A nanobody against a YafQ family toxin

A phenylalanine juts from a helix of the target, a Helicobacter type II toxin-antitoxin system YafQ family toxin, at a site made of helices and a neighboring strand. The structures here are models, and every verdict on binding is computed from them, never measured.

Target sequence: MRELEYKKSFFKDAQVLAKNGFDLTILNPLLDKLRSGEALESKYKDHQLQGKLKDYREFHLKGDILVLYKITDTMLTLCAIDNHNNLFKRFSK

Starting nanobody sequence: QVQLQESGGGLVQPGGSLRLSCAASGSDDRIRLAGWYRQPPGKQREWVATISYEGSTDYADSVKGRFAISRDNAKNTVYLQMNDLKPEDTAVYYCNAMLRYGFSWGQGTQVTVSS

That phenylalanine is target F11. Numbering is sequential along each chain, not by an antibody scheme. All substitutions are in the binder, and each mutant is built on and compared with the template, the best design so far.

Binder R32, in CDR1, rests against target F11. How does R32G affect affinity for the target?

Prediction: Affinity decreases. Glycine makes no lasting contact, and binder R100 loses its backbone hydrogen bond to target Y6. Removing the long side chain probably uncovers part of the F11 ring. The template stays.

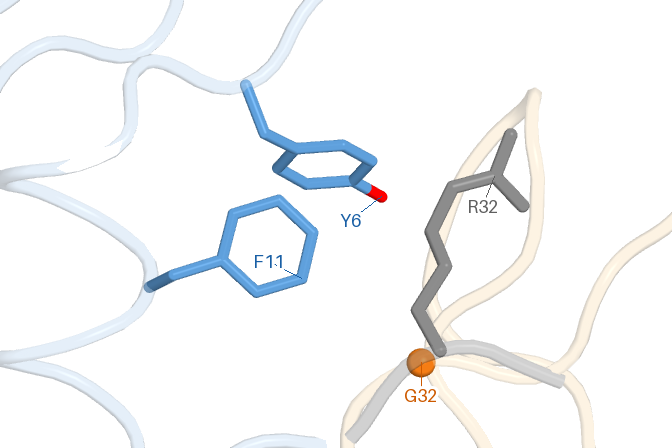
R32G beside target Y6 and F11, with the old side chain gray, the new one orange and target residues blue. Throughout, dashed lines are the polar contacts of just the one model drawn; the description keeps to bonds found in a majority of the models.

Binder Y53, in CDR2, has no stable contact, while G102, in CDR3, hydrogen bonds through its backbone to target Y6. Is Y53P with G102Q a gain, a loss or neutral for binding?

Prediction: Gain. P53 settles against target F11, while Q102 gives up the backbone bond and only grazes target Y6 and N28. Proline's nonpolar ring may explain the benefit, though the substitutions are not separated. This mutant becomes the template.

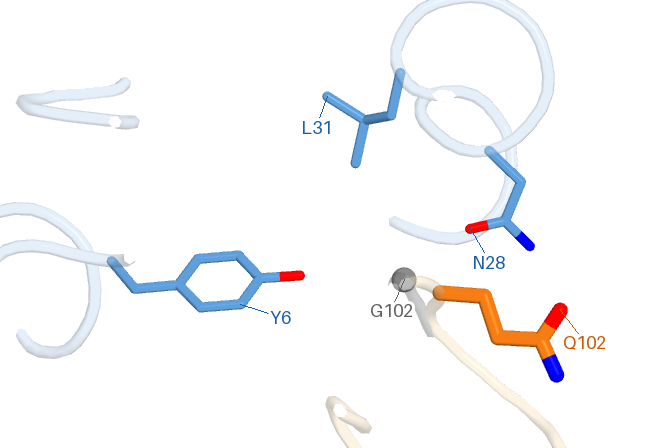
G102Q with target Y6, N28 and L31.

Binder S56 (CDR2) and N96 (CDR3) brush target Q15 and T25, respectively. Binder F103 (CDR3) nestles among target F10, L24, T25 and L27, with a backbone hydrogen bond to N28. Do S56M, N96R and F103L together hold the target more firmly than the template does?

Prediction: No, far less firmly. The model finds no reliable placement for this mutant, so its contacts cannot be read. Leucine may underfill the largely hydrophobic patch, but any of the substitutions could be responsible.

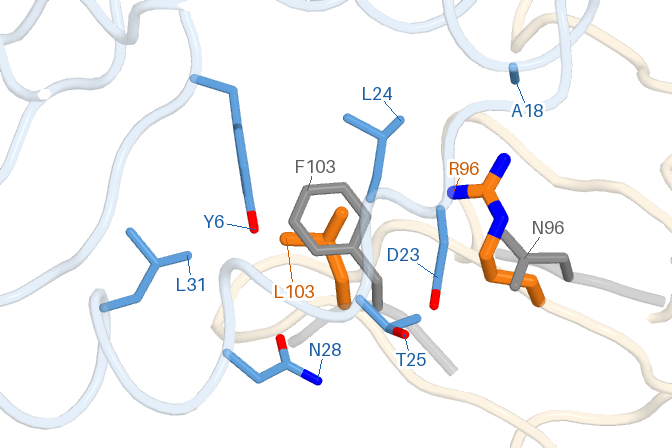
F103L and N96R, with target residues including Y6, L24, T25 and N28.

Binder R32 lies against target F11. In CDR3, M98 covers target Y6, F10 and F11, and Y101 hydrogen bonds to target E3 and leans on L4 and R35. Evaluate the combined effect of R32G, M98A and Y101R on affinity.

Prediction: Affinity increases. G32 scarcely reaches F11, A98 keeps Y6 and F11, and R101 lies against R35 despite their like charges. Binder L33, W47 and E54 pick up target F11, A18 and K8, respectively. Smaller side chains may let the binder settle differently, but no single substitution can be credited. All three enter the template, including R32G, which was unfavorable alone.

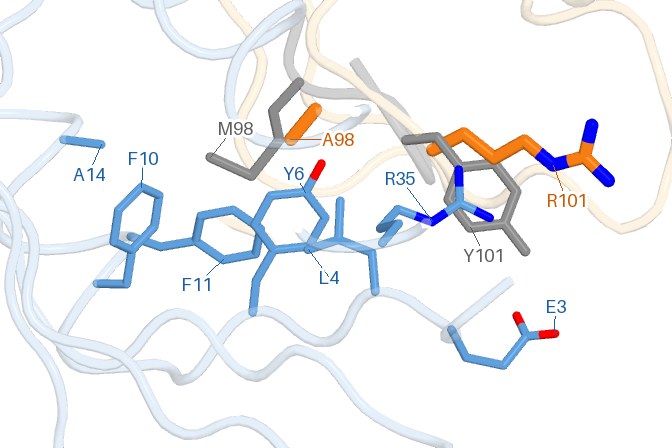
Y101R and M98A, with target residues including E3, Y6, F11 and R35.

Binder S52, in CDR2, only skims target Q15. Label S52R as gain, loss or neutral for binding.

Prediction: Neutral. Arginine lies along target F11, K12 and Q15 and hydrogen bonds to Q15, while binder E54 leaves target K8. Placing a positive charge near K12 may offset the added contacts. The template is unchanged.

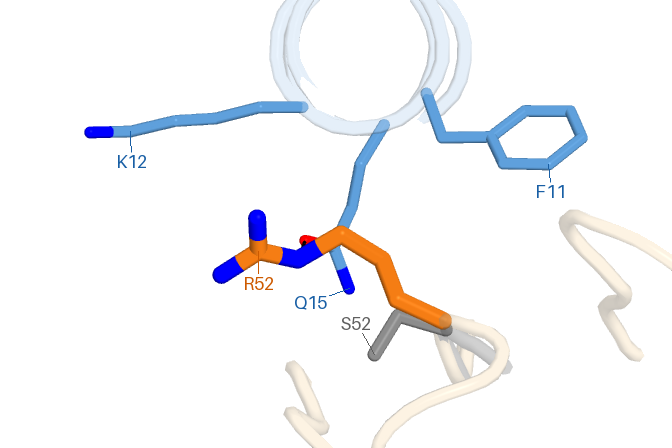
S52R with target F11, K12 and Q15.

The backbone of binder L99, in CDR3, hydrogen bonds to target Y6. Does L99Y leave the target more firmly bound?

Prediction: No, less firmly. Tyrosine keeps no regular contact, and binder R100 loses its salt bridge to target E3. The bulkier ring may shift the loop away from the target strand, showing how a side chain could matter even where only the backbone makes contact.

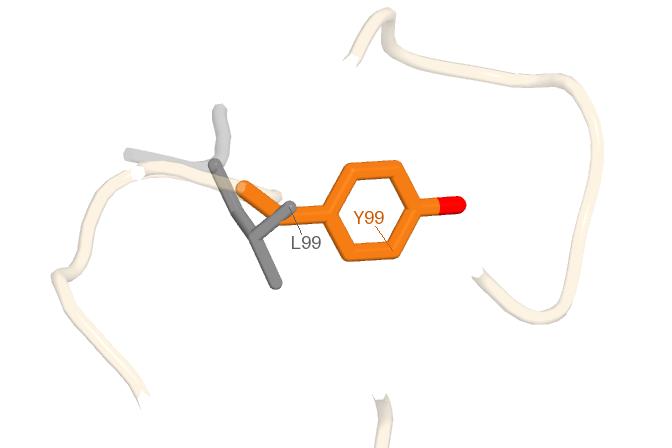
L99Y, with no target residue near enough to be drawn.

Binder S52 still makes only glancing contact with target Q15. What does S52Q do to affinity?

Prediction: Affinity increases. Glutamine presses against target F11 and Q15, hydrogen bonding to Q15 and to the F11 backbone. Its amide reaches the helix without arginine's charge, which may outweigh the contacts lost between binder W47, E54 and R100 and target A18, K8 and E3. Q52 joins the template.

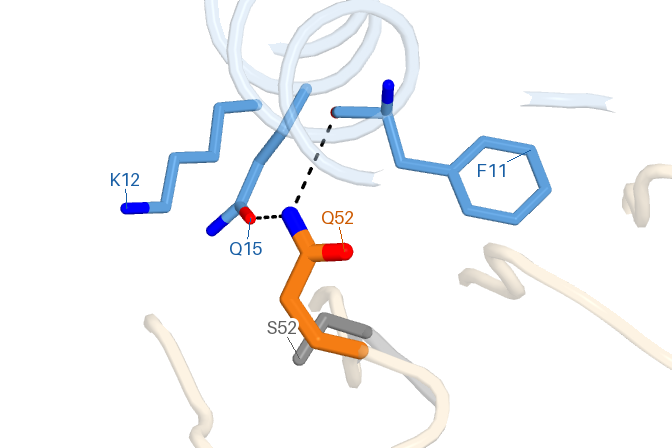
S52Q with target F11, K12 and Q15.

Binder Q102 now rests on target N28. Is Q102G a gain, a loss or neutral for binding?

Prediction: Gain. Glycine restores the backbone hydrogen bond to target Y6, probably because it lets the loop approach the strand closely. This suggests that the earlier Y53P and G102Q pair gained in spite of its glutamine. G102 is carried forward.

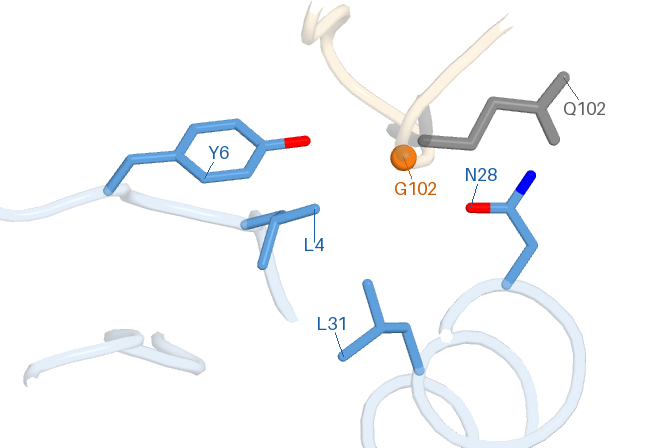
Q102G with target L4, Y6, N28 and L31.

Binder T50, in CDR2, sits against target Q15 and hydrogen bonds to it, while R100, in CDR3, is at the fringe of target E3, L4 and R35. Do T50V and R100V together tighten the hold?

Prediction: No, it is about as firm. V50 keeps the packing without the hydrogen bond, and V100 grazes L4 and R35. Neither the hydroxyl nor the charge seems essential, unless their effects cancel. The template stays.

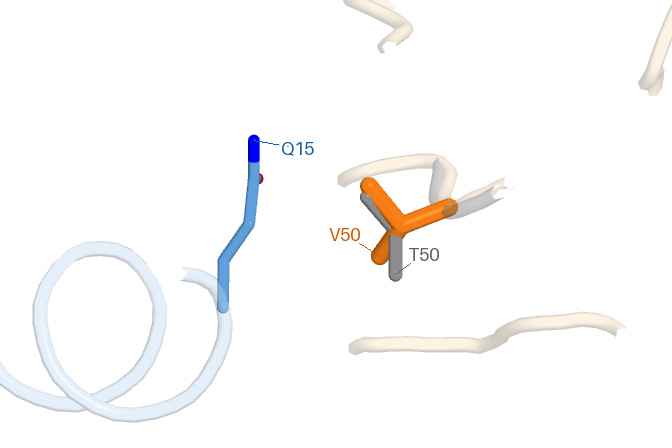
T50V with target Q15.

Binder D58, in CDR2, forms a salt bridge with target K19, and binder N96 brushes target T25. Binder R101 now bridges to target D32, close to R35. Evaluate the effect of D58G, N96K and R101Y on affinity.

Prediction: Affinity decreases sharply. Both salt bridges vanish, as does the hydrogen bond from binder framework residue W105 to target D23. G58 hardly touches target Q15, K96 skims target F22 through T25, and Y101 leans on R35. Lost charge pairing is a plausible cause, although both mutants with a positive residue at binder position 96 fare very poorly.

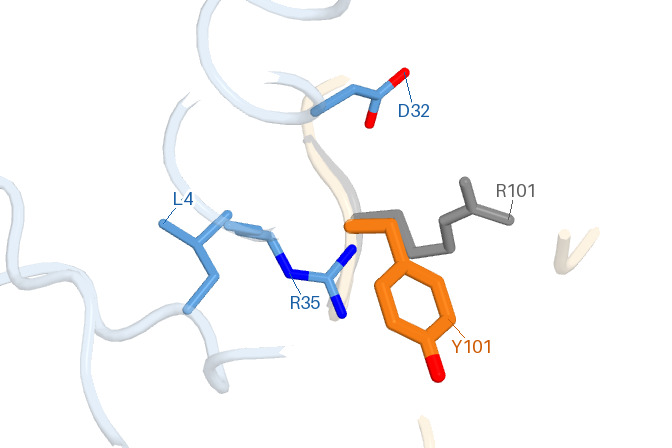
R101Y with target L4, D32 and R35.

Binder A98 fits against target Y6 and F11, and S104, also in CDR3, just reaches target T25. How would you label the binding of A98P with S104T: gain, loss or neutral?

Prediction: Loss. Proline keeps both aromatic neighbors, T104 has no persistent contact, and binder W105 gains target T25. However, binder G102 loses its bond to target Y6, and binder L33 and T50 lose their packing and hydrogen bond, respectively, with target Q15. Proline may distort the loop, though its effect is not isolated.

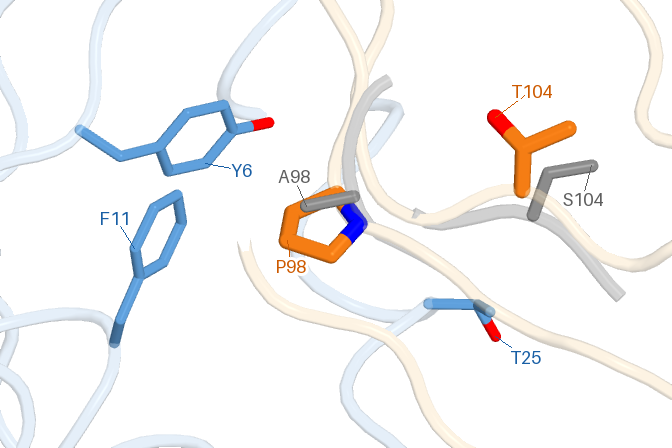
A98P and S104T with target Y6, F11 and T25.

Binder L33, in CDR1, spans target F11, A14 and Q15, and binder G102 makes its backbone bond to target Y6. Is the target held more firmly with L33S and G102R?

Prediction: No, much less firmly. S33 retains only F11, R102 merely brushes target Y6 and N28, and binder Q52 loses its bond to the F11 backbone. New contacts from binder R101 to target R35 and binder F103 to target L31 do not compensate. Reduced nonpolar cover on the helix and a side chain at 102 probably both hurt.

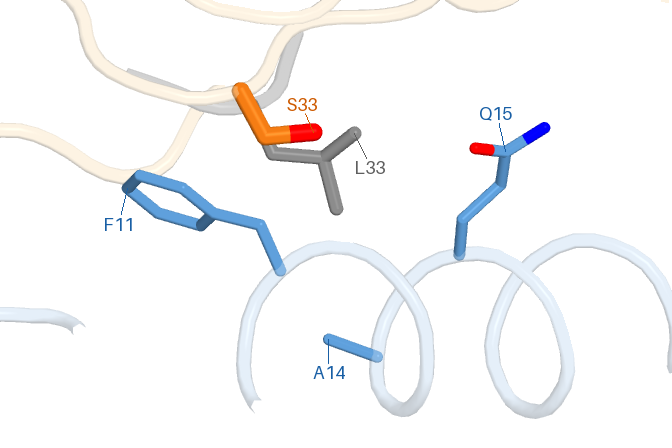
L33S with target F11, A14 and Q15.

Binder L33 covers that same helical patch, while binder Q52 touches target F11 and hydrogen bonds to its backbone and to Q15. How do L33I and Q52S affect affinity?

Prediction: Affinity decreases. Isoleucine keeps target F11 and Q15 but misses A14, and serine makes no dependable contact. Serine ranked below glutamine earlier, so the loss need not come from isoleucine's different branching.

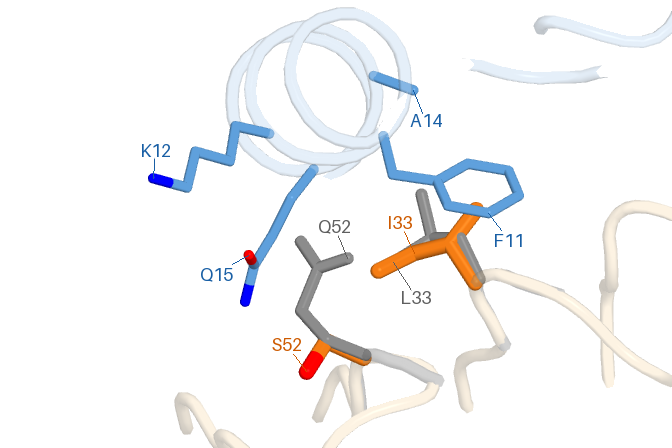
L33I and Q52S with target F11, K12, A14 and Q15.

Binder G32 scarcely meets target F11, and binder Q52 is hydrogen bonded to the F11 backbone and Q15. Classify the binding of G32K with Q52S as gain, loss or neutral.

Prediction: Neutral. K32 lies across target Y6 and F11, S52 only grazes target Q15, and binder T50 loses its hydrogen bond to Q15. Lysine's long carbon chain may repay what serine gives up. The template stays.

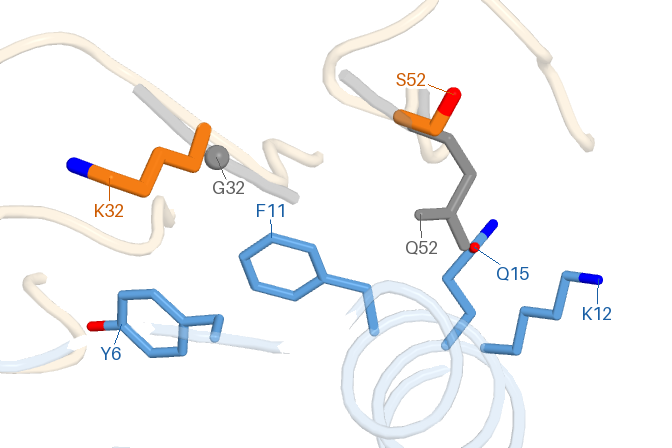
Q52S and G32K with target Y6, F11, K12 and Q15.

Binder Q52 retains its hydrogen bonds to target F11 and Q15 in the template. Does Q52T bind the target more firmly?

Prediction: No, just as firmly. Threonine hardly reaches Q15, and binder W105 loses its bond to target D23. Meanwhile, binder W47 and E54 regain target A18 and K8, and the backbone of binder S56 hydrogen bonds to Q15. These contacts may stand in for glutamine's. Q52 is kept.

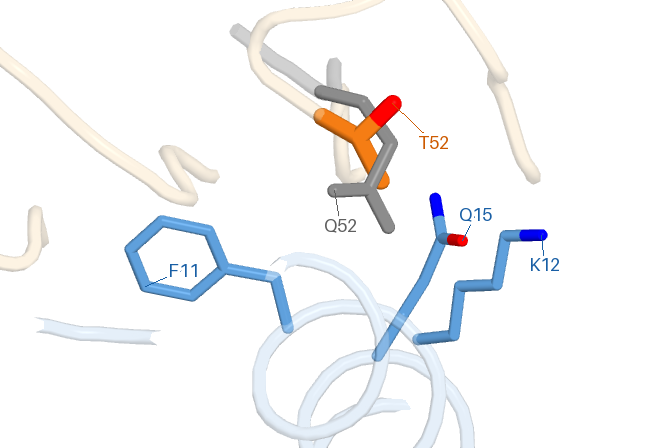
Q52T with target F11, K12 and Q15.

Binder S104 makes slight contact with target T25. Evaluate the effect of S104N on affinity.

Prediction: No discernible effect. Asparagine touches T25 just as lightly, suggesting a peripheral position where either small polar residue serves. The template stays.

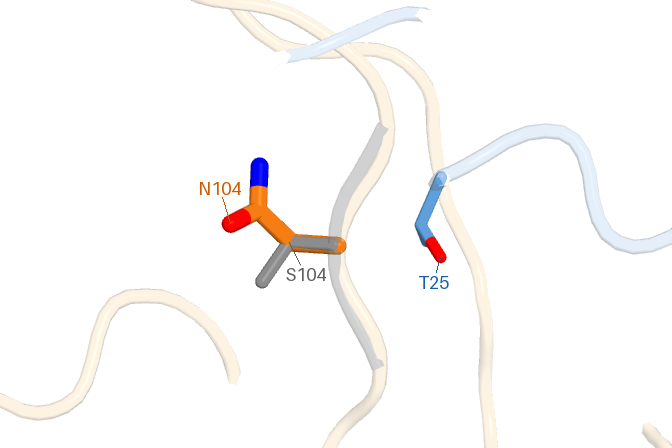
S104N with target T25.

The best design overall is the template reached with Q102G, which differs from the start by R32G, S52Q, Y53P, M98A and Y101R. It is predicted to bind far better than the starting nanobody, and its interface is modeled with confidence.

Final sequence: QVQLQESGGGLVQPGGSLRLSCAASGSDDRIGLAGWYRQPPGKQREWVATIQPEGSTDYADSVKGRFAISRDNAKNTVYLQMNDLKPEDTAVYYCNAALRRGFSWGQGTQVTVSS

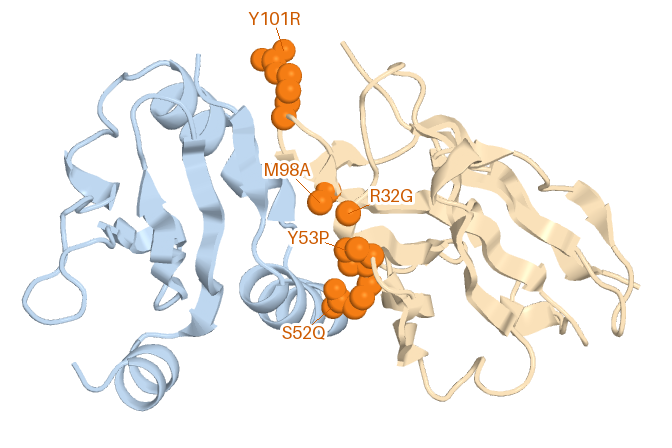
The whole final complex, with the target pale blue, the binder pale orange and side chains that differ from the start shown as orange spheres.

The predictions favor nonpolar cover around target F11, supplied here by binder L33, P53 and A98. At binder position 52, uncharged glutamine or threonine suits the region of target Q15. Along the target strand, the models favor leucine at binder 99 and glycine at 102, both bonding through their backbones to Y6. Binder F103 fills the patch around target F10, L24 and L27, while binder D58 and R101 pair with target K19 and D32, although none of these three is changed alone. Binder positions 50, 100 and 104 appear more tolerant.

The predictions argue against tyrosine at binder 99, a long side chain at 102, and stripping the side chain from 32 with no other change. Less certainly, since they appear only in combinations, they disfavor serine at 33, a positive charge at 96, proline at 98, leucine at 103 and removal of both salt bridges.